Researcher: The target is a YbaB/EbfC family DNA-binding protein from Mycobacterium: MTEAGTNRVGNRFDTAMSDDEYTAAFLKQTEMVQAAVAAFHADCERRSEELGPFGDDVQATLNRDGHLEDLYIDPTALTRYTHLELEDVITDALRGGAERLGAVLVETWHDHYEAENSPIRELLEE

The starting binder is: MKELIELLKEFLEEMEDSIPEDSFEKLIEKLREIEELYEETGDSREVRREIRKLIKAIFKVAIIHLIPEQIIRRFIKRLKDALEEAR

Backbone model:
């Protein structure tokens, strides 16, 4: 073995690894990737659910994937707005909701993959 | 070894629509180079080394482009089985 690996305890050549040791180290790295991805997606789900509806007279509820799950329109808005104004308020609620969700998901991505203590940060930097 | 190479090809094709065309083309070109090397050397240390590099590159692309967790999990399970069988 000419390449250094992550497991060197008990190595008779100090730094050499066999093909089997290299394969085992790679399988362990693969398990770390799986755990990090699962943690990221679980956190995305949690944070997106915590956001709740966005807006005032028109309230949009988006899921983690950005799909609209619910749209509430205050009944008094139907008499206070013209049709064109209501269209603008709905558009603003949808856009604002999507922007808020996007910001949370970007922050979650950073926390899980770019943070200094992330177990897979080294893999992603290469 | 052939099974592992076919697995990598299947996964790349599954990701194709979810990643940039340039990223897909770089990964599939690397796979083709590995296939040529395998034809020349068989199951050599060189082929095994290049496969591990490709798998790392595949994980990086999959994470960066937010490939769904269930797809990554299925790939990892099949990869573990193929690597243990190739030993």
């Amino acid at each position: 073995m000419t390449e250094a690996g992550t497991n060197r305890v008990g190595n008779r050549f100090d730094t050499a690894m066999s093909d089997d040791e290299y394969t085992a180290a790679f399988l362990k790295q693969t398990e770390m990737v799986q755990a990090a991805v699962a943690a990221f997606h679980a956190d995305c789900e949690r944070r997106s659910e915590e956001l709740g509806p966005f807006g005032d007279d028109v309230q949009a509820t988006l899921n983690r994937d950005g799909h609209l799950e619910d749209l509430y329109i205050d009944p008094t808005a139907l008499t206070r707005y013209t049709h064109l104004e209501l269209e603008d308020v709905i558009t603003d609620a949808l856009r604002g909701g999507a922007e808020r969700l996007g910001a949370v998901l970007v922050e979650t991505w950073h926390d899980h993959y770019e943070a200094e203590n992330s177990p897979i940060r080294e893999l992603l930097e290469e | 070894m052939k099974e592992l190479i076919e697995l990598l090809k299947e996964f790349l094709e599954e990701m194709e629509d979810s990643i940039p065309e340039d990223s897909f083309e770089k990964l599939i070109e690397k796979l083709r180079e590995i296939e040529e090397l395998y034809e020349e050397t068989g199951d050599s240390r060189e082929v095994r080394r290049e496969i591990r590099k490709l798998i790392k590159a595949i994980f990086k692309v999959a994470i960066i482009h937010l490939i769904p967790e269930q797809i990554i999990r299925r790939f990892i399970k099949r990869l573990k089985d193929a690597l243990e069988e190739a030993r």

Modeller: All structures and binding effects here are computed predictions, not measurements.

Researcher: Binder R48, in helix 3, has no steady target contact. Does R48K reduce the predicted hold?

Modeller: No, the predicted hold is about the same. K48 forms a salt bridge with target D19, while binder I76 loses target T30. The starting design remains the template.

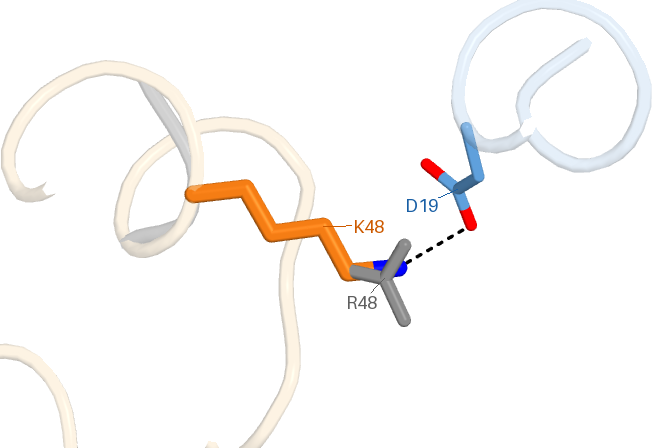
R48K near target D19, with the old binder overlaid on the new pose (old side chain gray, new orange, target blue). Each close-up shows one of several predicted models, with close polar atoms joined by dashes; the discussion ignores those that don't recur across predictions.

Researcher: Binder I76, in helix 4, rests against target T30 and Q34. Does I76T make a better binder?

Modeller: Yes, a better one in the model, and it becomes the template. T76 keeps only Q34, but binder K56, K60 and I63 gain target F26, L123 and I120, respectively. The smaller, polar side chain may let helix 3 settle closer.

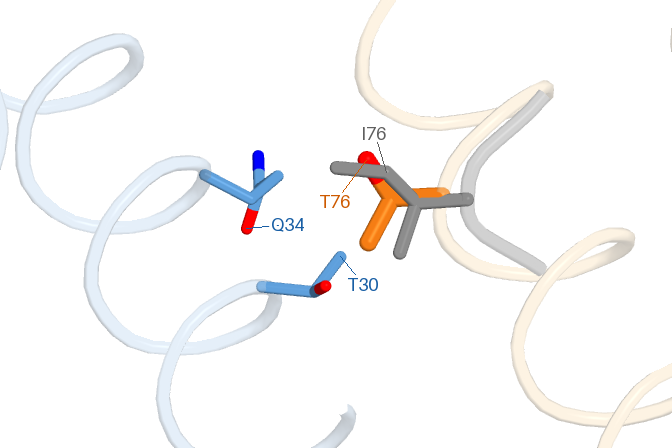
I76T with target T30 and Q34.

Researcher: Binder I63 nestles among target V37, W109, Y113, I120 and L124, binder E69 meets target A38 and H41, and binder R87 touches target T23 and pairs with D20. Is I63N+E69P+R87Q predicted to bind more strongly?

Modeller: No, more weakly, with no reliable pose. Putting polar asparagine in a hydrophobic patch could be costly, though the changes cannot be separated.

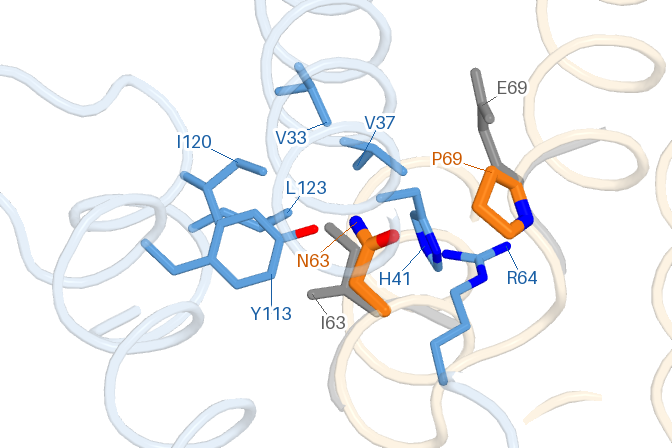
I63N and E69P overlaid on the earlier pose, near target V37, H41 and Y113.

Researcher: Binder K56, in helix 3, lies against target F26 and L123. True or false: K56M would cost some binding.

Modeller: True, predicted binding drops, and the placement becomes uncertain. Methionine would seem to suit those hydrophobic neighbours, so the contacts do not explain it.

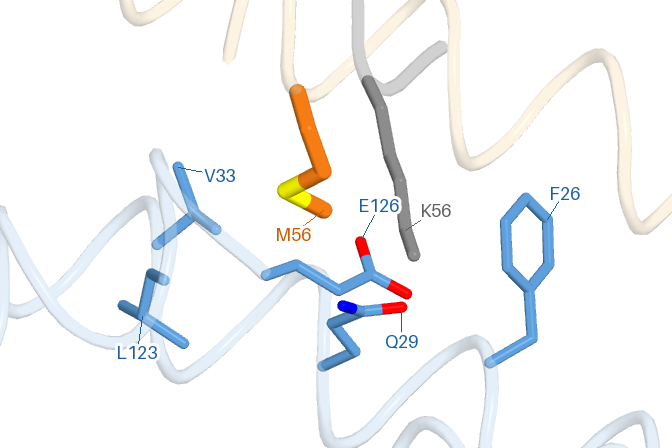
K56M with target F26 and L123.

Researcher: Binder R48 grazes target T23, while binder R73 and T76 touch target Q34. Does R48Q+R73L+T76N loosen the hold?

Modeller: Yes, the predicted hold is much weaker, with no dependable pose. Removing positive charges may hurt against this acidic target, but no change is isolated.

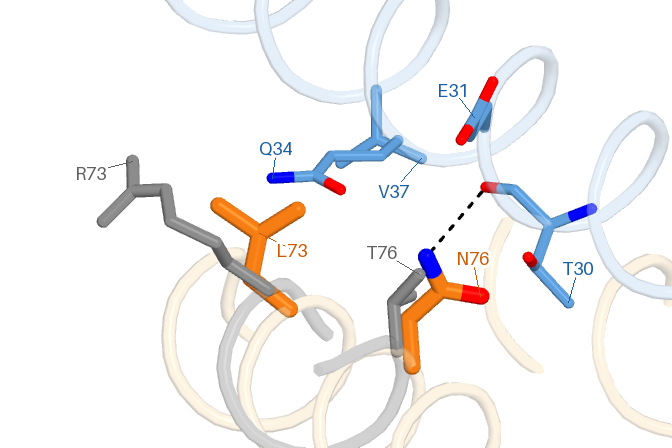
T76N and R73L with target T30, E31 and Q34.

Researcher: With T76 in the template and binder R48 only brushing target T23, does R48K improve the binder?

Modeller: No, it is predicted to be about equal. K48 pairs with target D19 and both packs and hydrogen-bonds with Y22, while binder K60 loses target L123. Either positive side chain seems to serve.

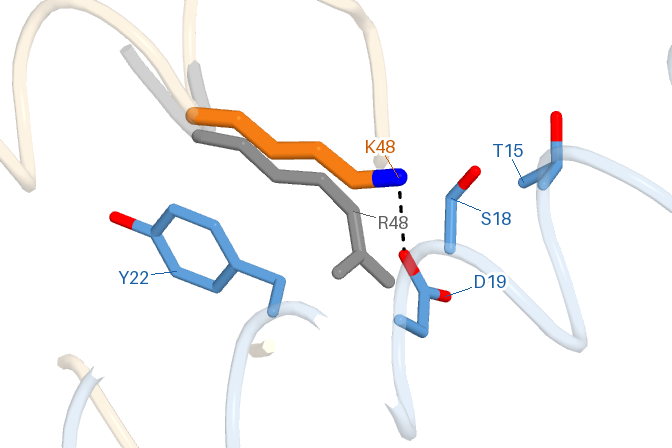
R48K near target D19 and Y22, with the old binder overlaid on the new pose.

Researcher: Binder E69 contacts target A38 and H41, binder L79 skims target T30, and binder K80 touches target L27 and salt-bridges to E31. Is E69L+L79N+K80Y predicted to bind more strongly?

Modeller: No, far more weakly, and its position is unresolved. Tyrosine cannot keep the salt bridge, and asparagine may weaken the binder's core; either could contribute.

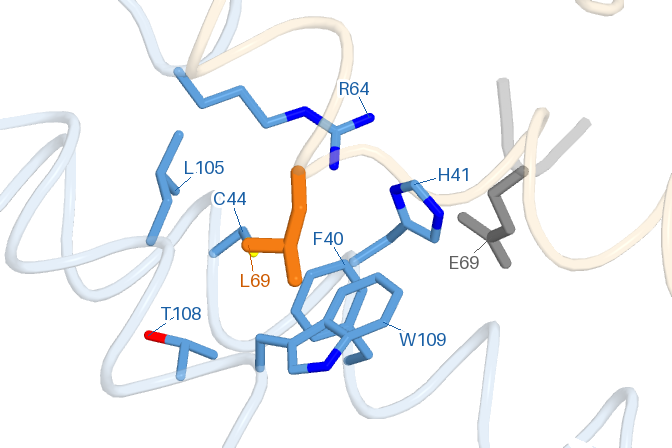
E69L overlaid on the earlier pose, near target F40, H41 and W109.

Researcher: Binder K60 lies along target L123 and L124 and pairs with E126. Binder I64 touches target L124, and the binder's loop residue L66 meets target F40 and W109. True or false: K60M+I64L+L66W would cost binding.

Modeller: True, much predicted binding is lost, and no convincing pose emerges. The missing charge or the bulky tryptophan might be responsible.

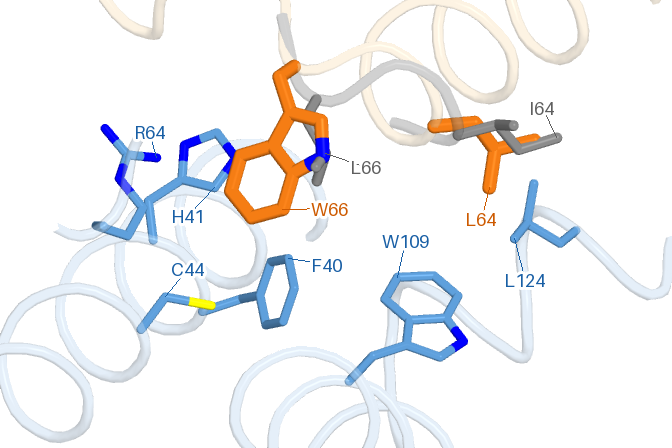
L66W and I64L with target F40, W109 and L124.

Researcher: Binder R52 and K56 both touch target F26, K56 also reaches target L123, and binder T76 meets target Q34. Does R52F+K56M+T76H weaken the hold?

Modeller: No, the predicted hold becomes much firmer, and this is the new template. F52 covers target Y22, T23 and F26, and M56 contacts target V9, F26, Q29 and T30. H76 hydrogen-bonds to target T30 and lies against E31 and Q34. Binder R45 and R48 add hydrogen bonds to the target's M17 backbone and T23, respectively, though a few contacts elsewhere go.

Fuller coverage of this target helix probably helps. No single change earns the credit, and since K56M alone scored a loss, its effect seems to depend on its partners.

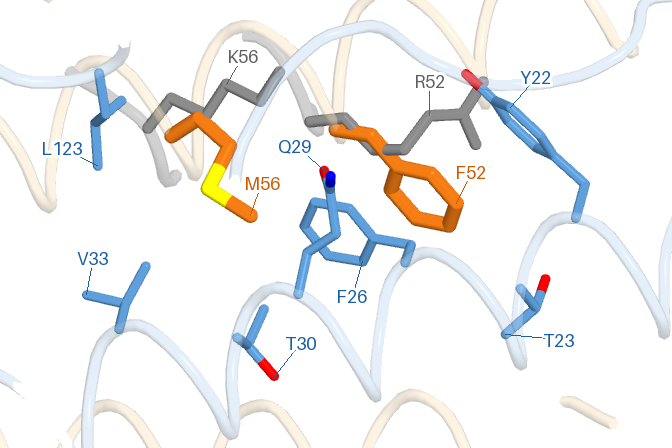
K56M and R52F with target Y22, F26, Q29 and T30.

Researcher: Binder E69 touches target H41, while binder K53 and Q70 have no steady contacts. Does K53P+E69L+Q70E make a better binder?

Modeller: No, a far worse one in the model. L69 adds target A38, P53 grazes target Y22, and E70 stays clear. Binder R45, R48 and M56 each lose contact with part of the target. Proline may distort helix 3, which carries them.

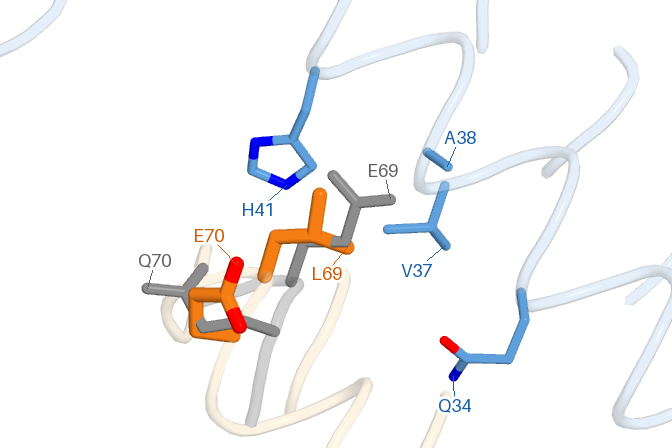
E69L and Q70E with target A38 and H41.

Researcher: Binder F52 sits against target Y22, T23 and F26. Is F52H predicted to bind more strongly?

Modeller: No, it appears comparable, so F52 stays. H52 keeps Y22 and F26, although binder R48 loses target Y22 and T23. A more polar ring seems adequate beside these aromatics.

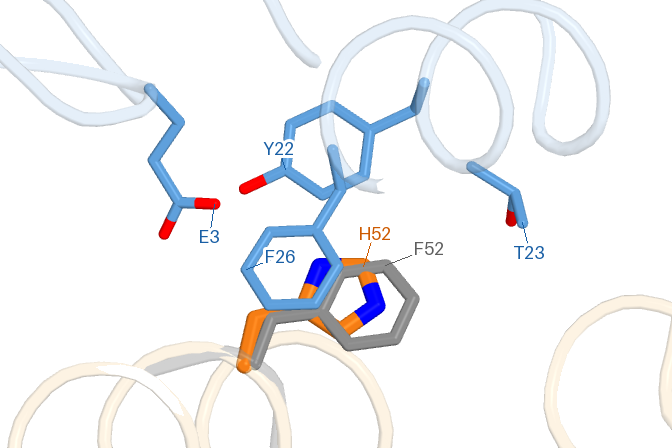
F52H with target Y22, T23 and F26.

Researcher: Binder E69, in helix 4, contacts target H41. True or false: E69L alone would cost binding.

Modeller: False; predicted binding is retained, and E69 stays. L69 adds target V37 and A38, while binder M56 loses target V9. The drop with K53P+E69L+Q70E therefore probably involves the proline or the new glutamate.

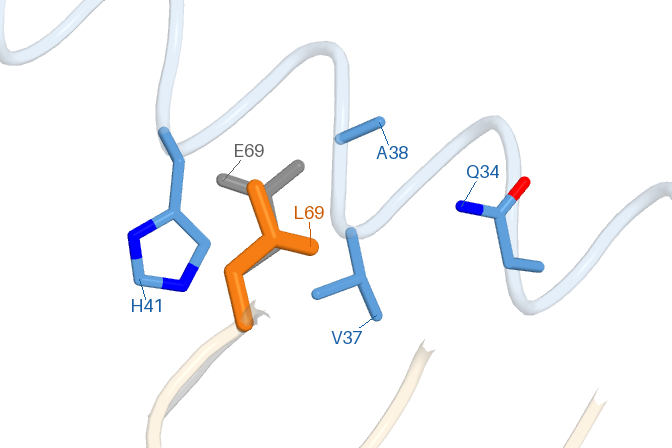
E69L with target V37, A38 and H41.

Researcher: Binder K60 runs along target L123, L124 and E126 and hydrogen-bonds to the E126 backbone. Does K60Q reduce the hold?

Modeller: Yes, the predicted hold is reduced. Q60 keeps only L124. Lysine's length and positive charge likely suit the target's acidic tail.

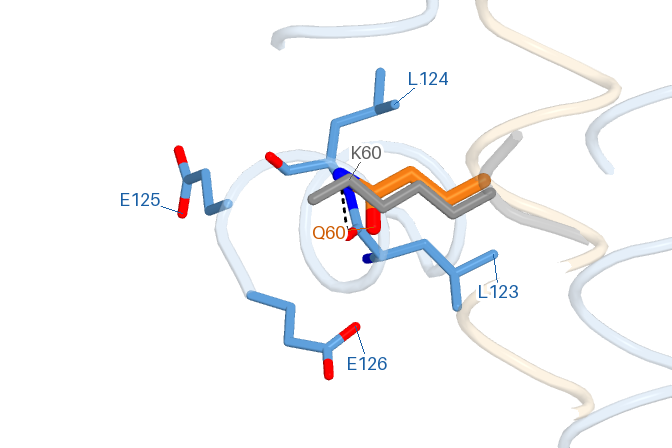
K60Q with target L123, L124 and E126.

Researcher: Binder E84, in helix 4, only brushes target L27. Does E84K improve the binder?

Modeller: No, the prediction is much the same, so the template stands. K84 makes no lasting contact, and a few contacts elsewhere slip. This position seems peripheral.

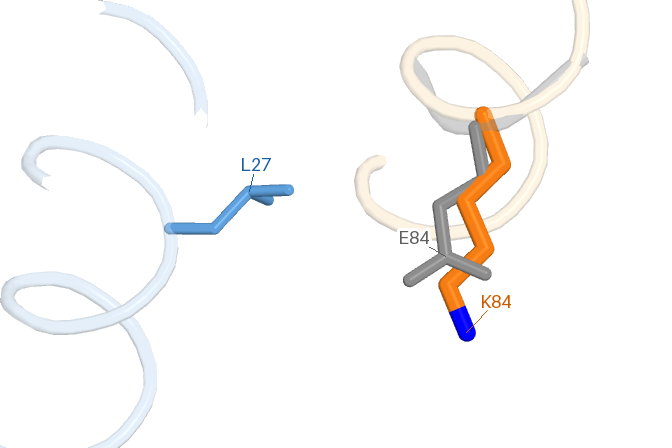
E84K with target L27.

Researcher: Binder I63, in helix 3, fits against target V37, Y113 and L124. Is I63Y predicted to bind more strongly?

Modeller: No, far more weakly. Y63 keeps L124 but trades V37 and Y113 for target F40, I120 and W109, hydrogen-bonding with the last. Binder R48 and R49 lose target Y22. The large ring may shift the whole binder, outweighing its new contacts.

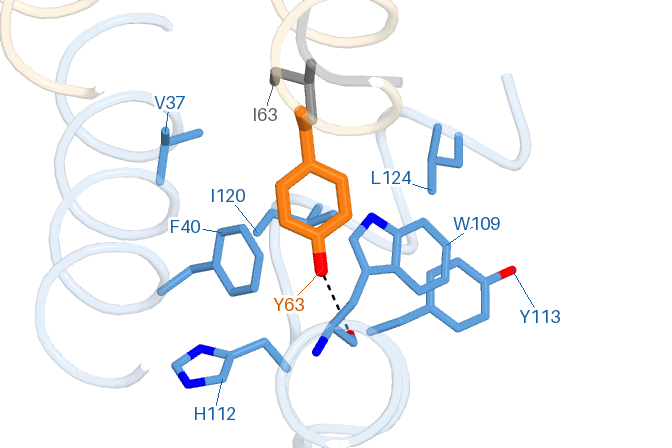
I63Y with target V37, F40, W109 and Y113.

Researcher: Binder K60 holds the target's tail, binder I63 meets target V37, Y113 and L124, and binder L79 grazes target T30. True or false: K60M+I63V+L79E would cost binding.

Modeller: True, predicted binding falls sharply, leaving no trustworthy pose. Losing lysine fits the K60Q result, but the smaller valine or a partly buried glutamate could also matter.

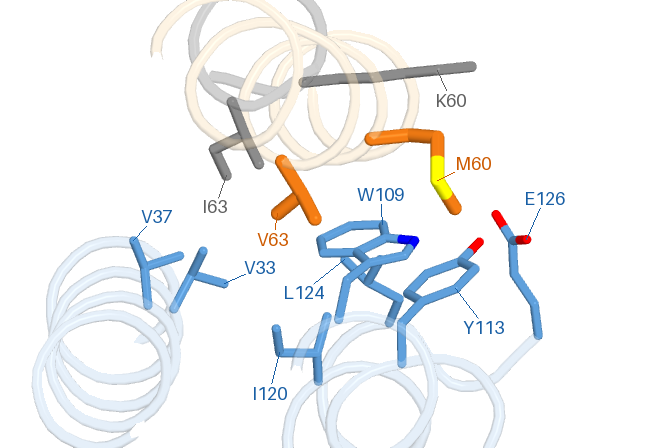
I63V and K60M with target V37, Y113, L124 and E126.

Researcher: Binder I63 occupies that same hydrophobic patch, binder I72 skims target Q34 and V37, and binder L83 rests on target T23, F26 and L27. Does I63F+I72A+L83H loosen the hold?

Modeller: Yes, greatly in the prediction, and the pose is uncertain. Phenylalanine may crowd the patch as tyrosine seems to, while the other changes remove aliphatic packing.

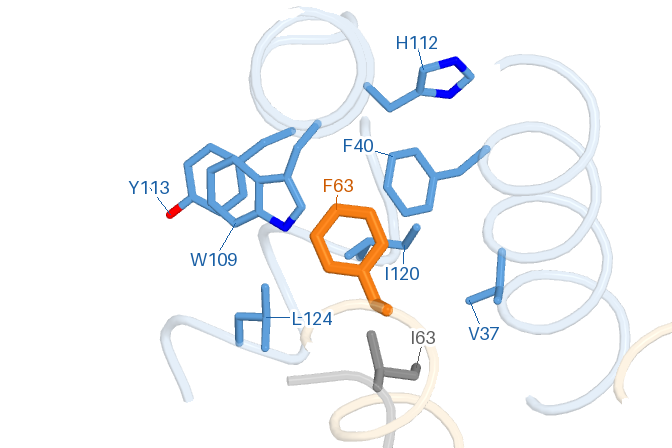
I63F with target V37, W109 and Y113.

Researcher: Binder R73, in helix 4, touches target Q34. Does R73L make a better binder?

Modeller: No, it is predicted to be about equal. L73 also touches Q34, so the charge looks dispensable in this template, which stays unchanged.

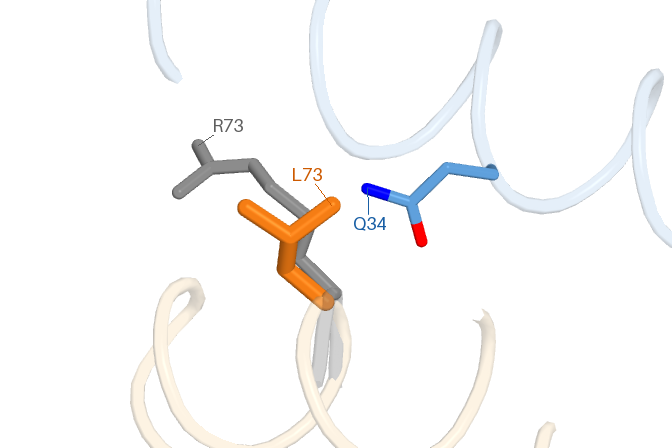
R73L with target Q34.

Researcher: Which design is best overall?

Modeller: Relative to the start it is R52F+K56M+I76H, reached by way of I76T. It has a confidently modelled interface and far better predicted binding: MKELIELLKEFLEEMEDSIPEDSFEKLIEKLREIEELYEETGDSREVRREIFKLIMAIFKVAIIHLIPEQIIRRFHKRLKDALEEAR

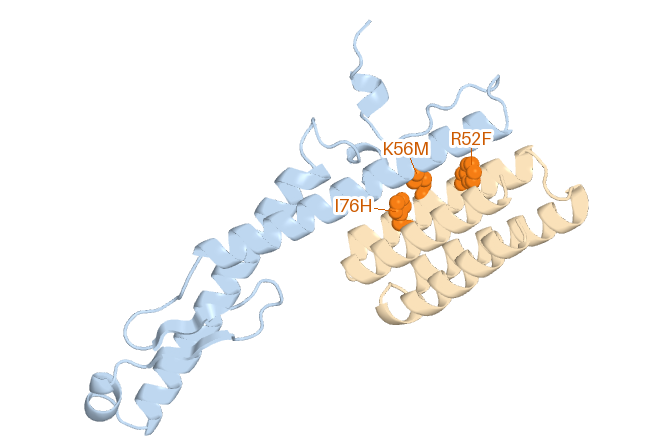
The final complex, with the target pale blue, the binder pale orange and side chains differing from the start as orange spheres.

Researcher: What does this target want from a binder?

Modeller: The predictions favor broad coverage of the target helix running from Y22 to V37. On the binder, that means a ring at 52, phenylalanine or histidine, together with M56 and the hydrogen-bonding H76. Binder I55, F59 and L83 supply further hydrophobic packing, though none was changed alone.

They also favor compact, hydrophobic isoleucine at binder 63, against target V37, Y113 and L124, and lysine at binder 60 for the acidic tail. Binder R45 and K80 pair with target D19 and E31, while binder positions 48, 69, 73 and 84 tolerate the single changes tried.

The predictions argue against tyrosine at 63, glutamine at 60, methionine at 56 without its partners and, less certainly, proline within helix 3. Extra contacts alone do not guarantee better predicted binding.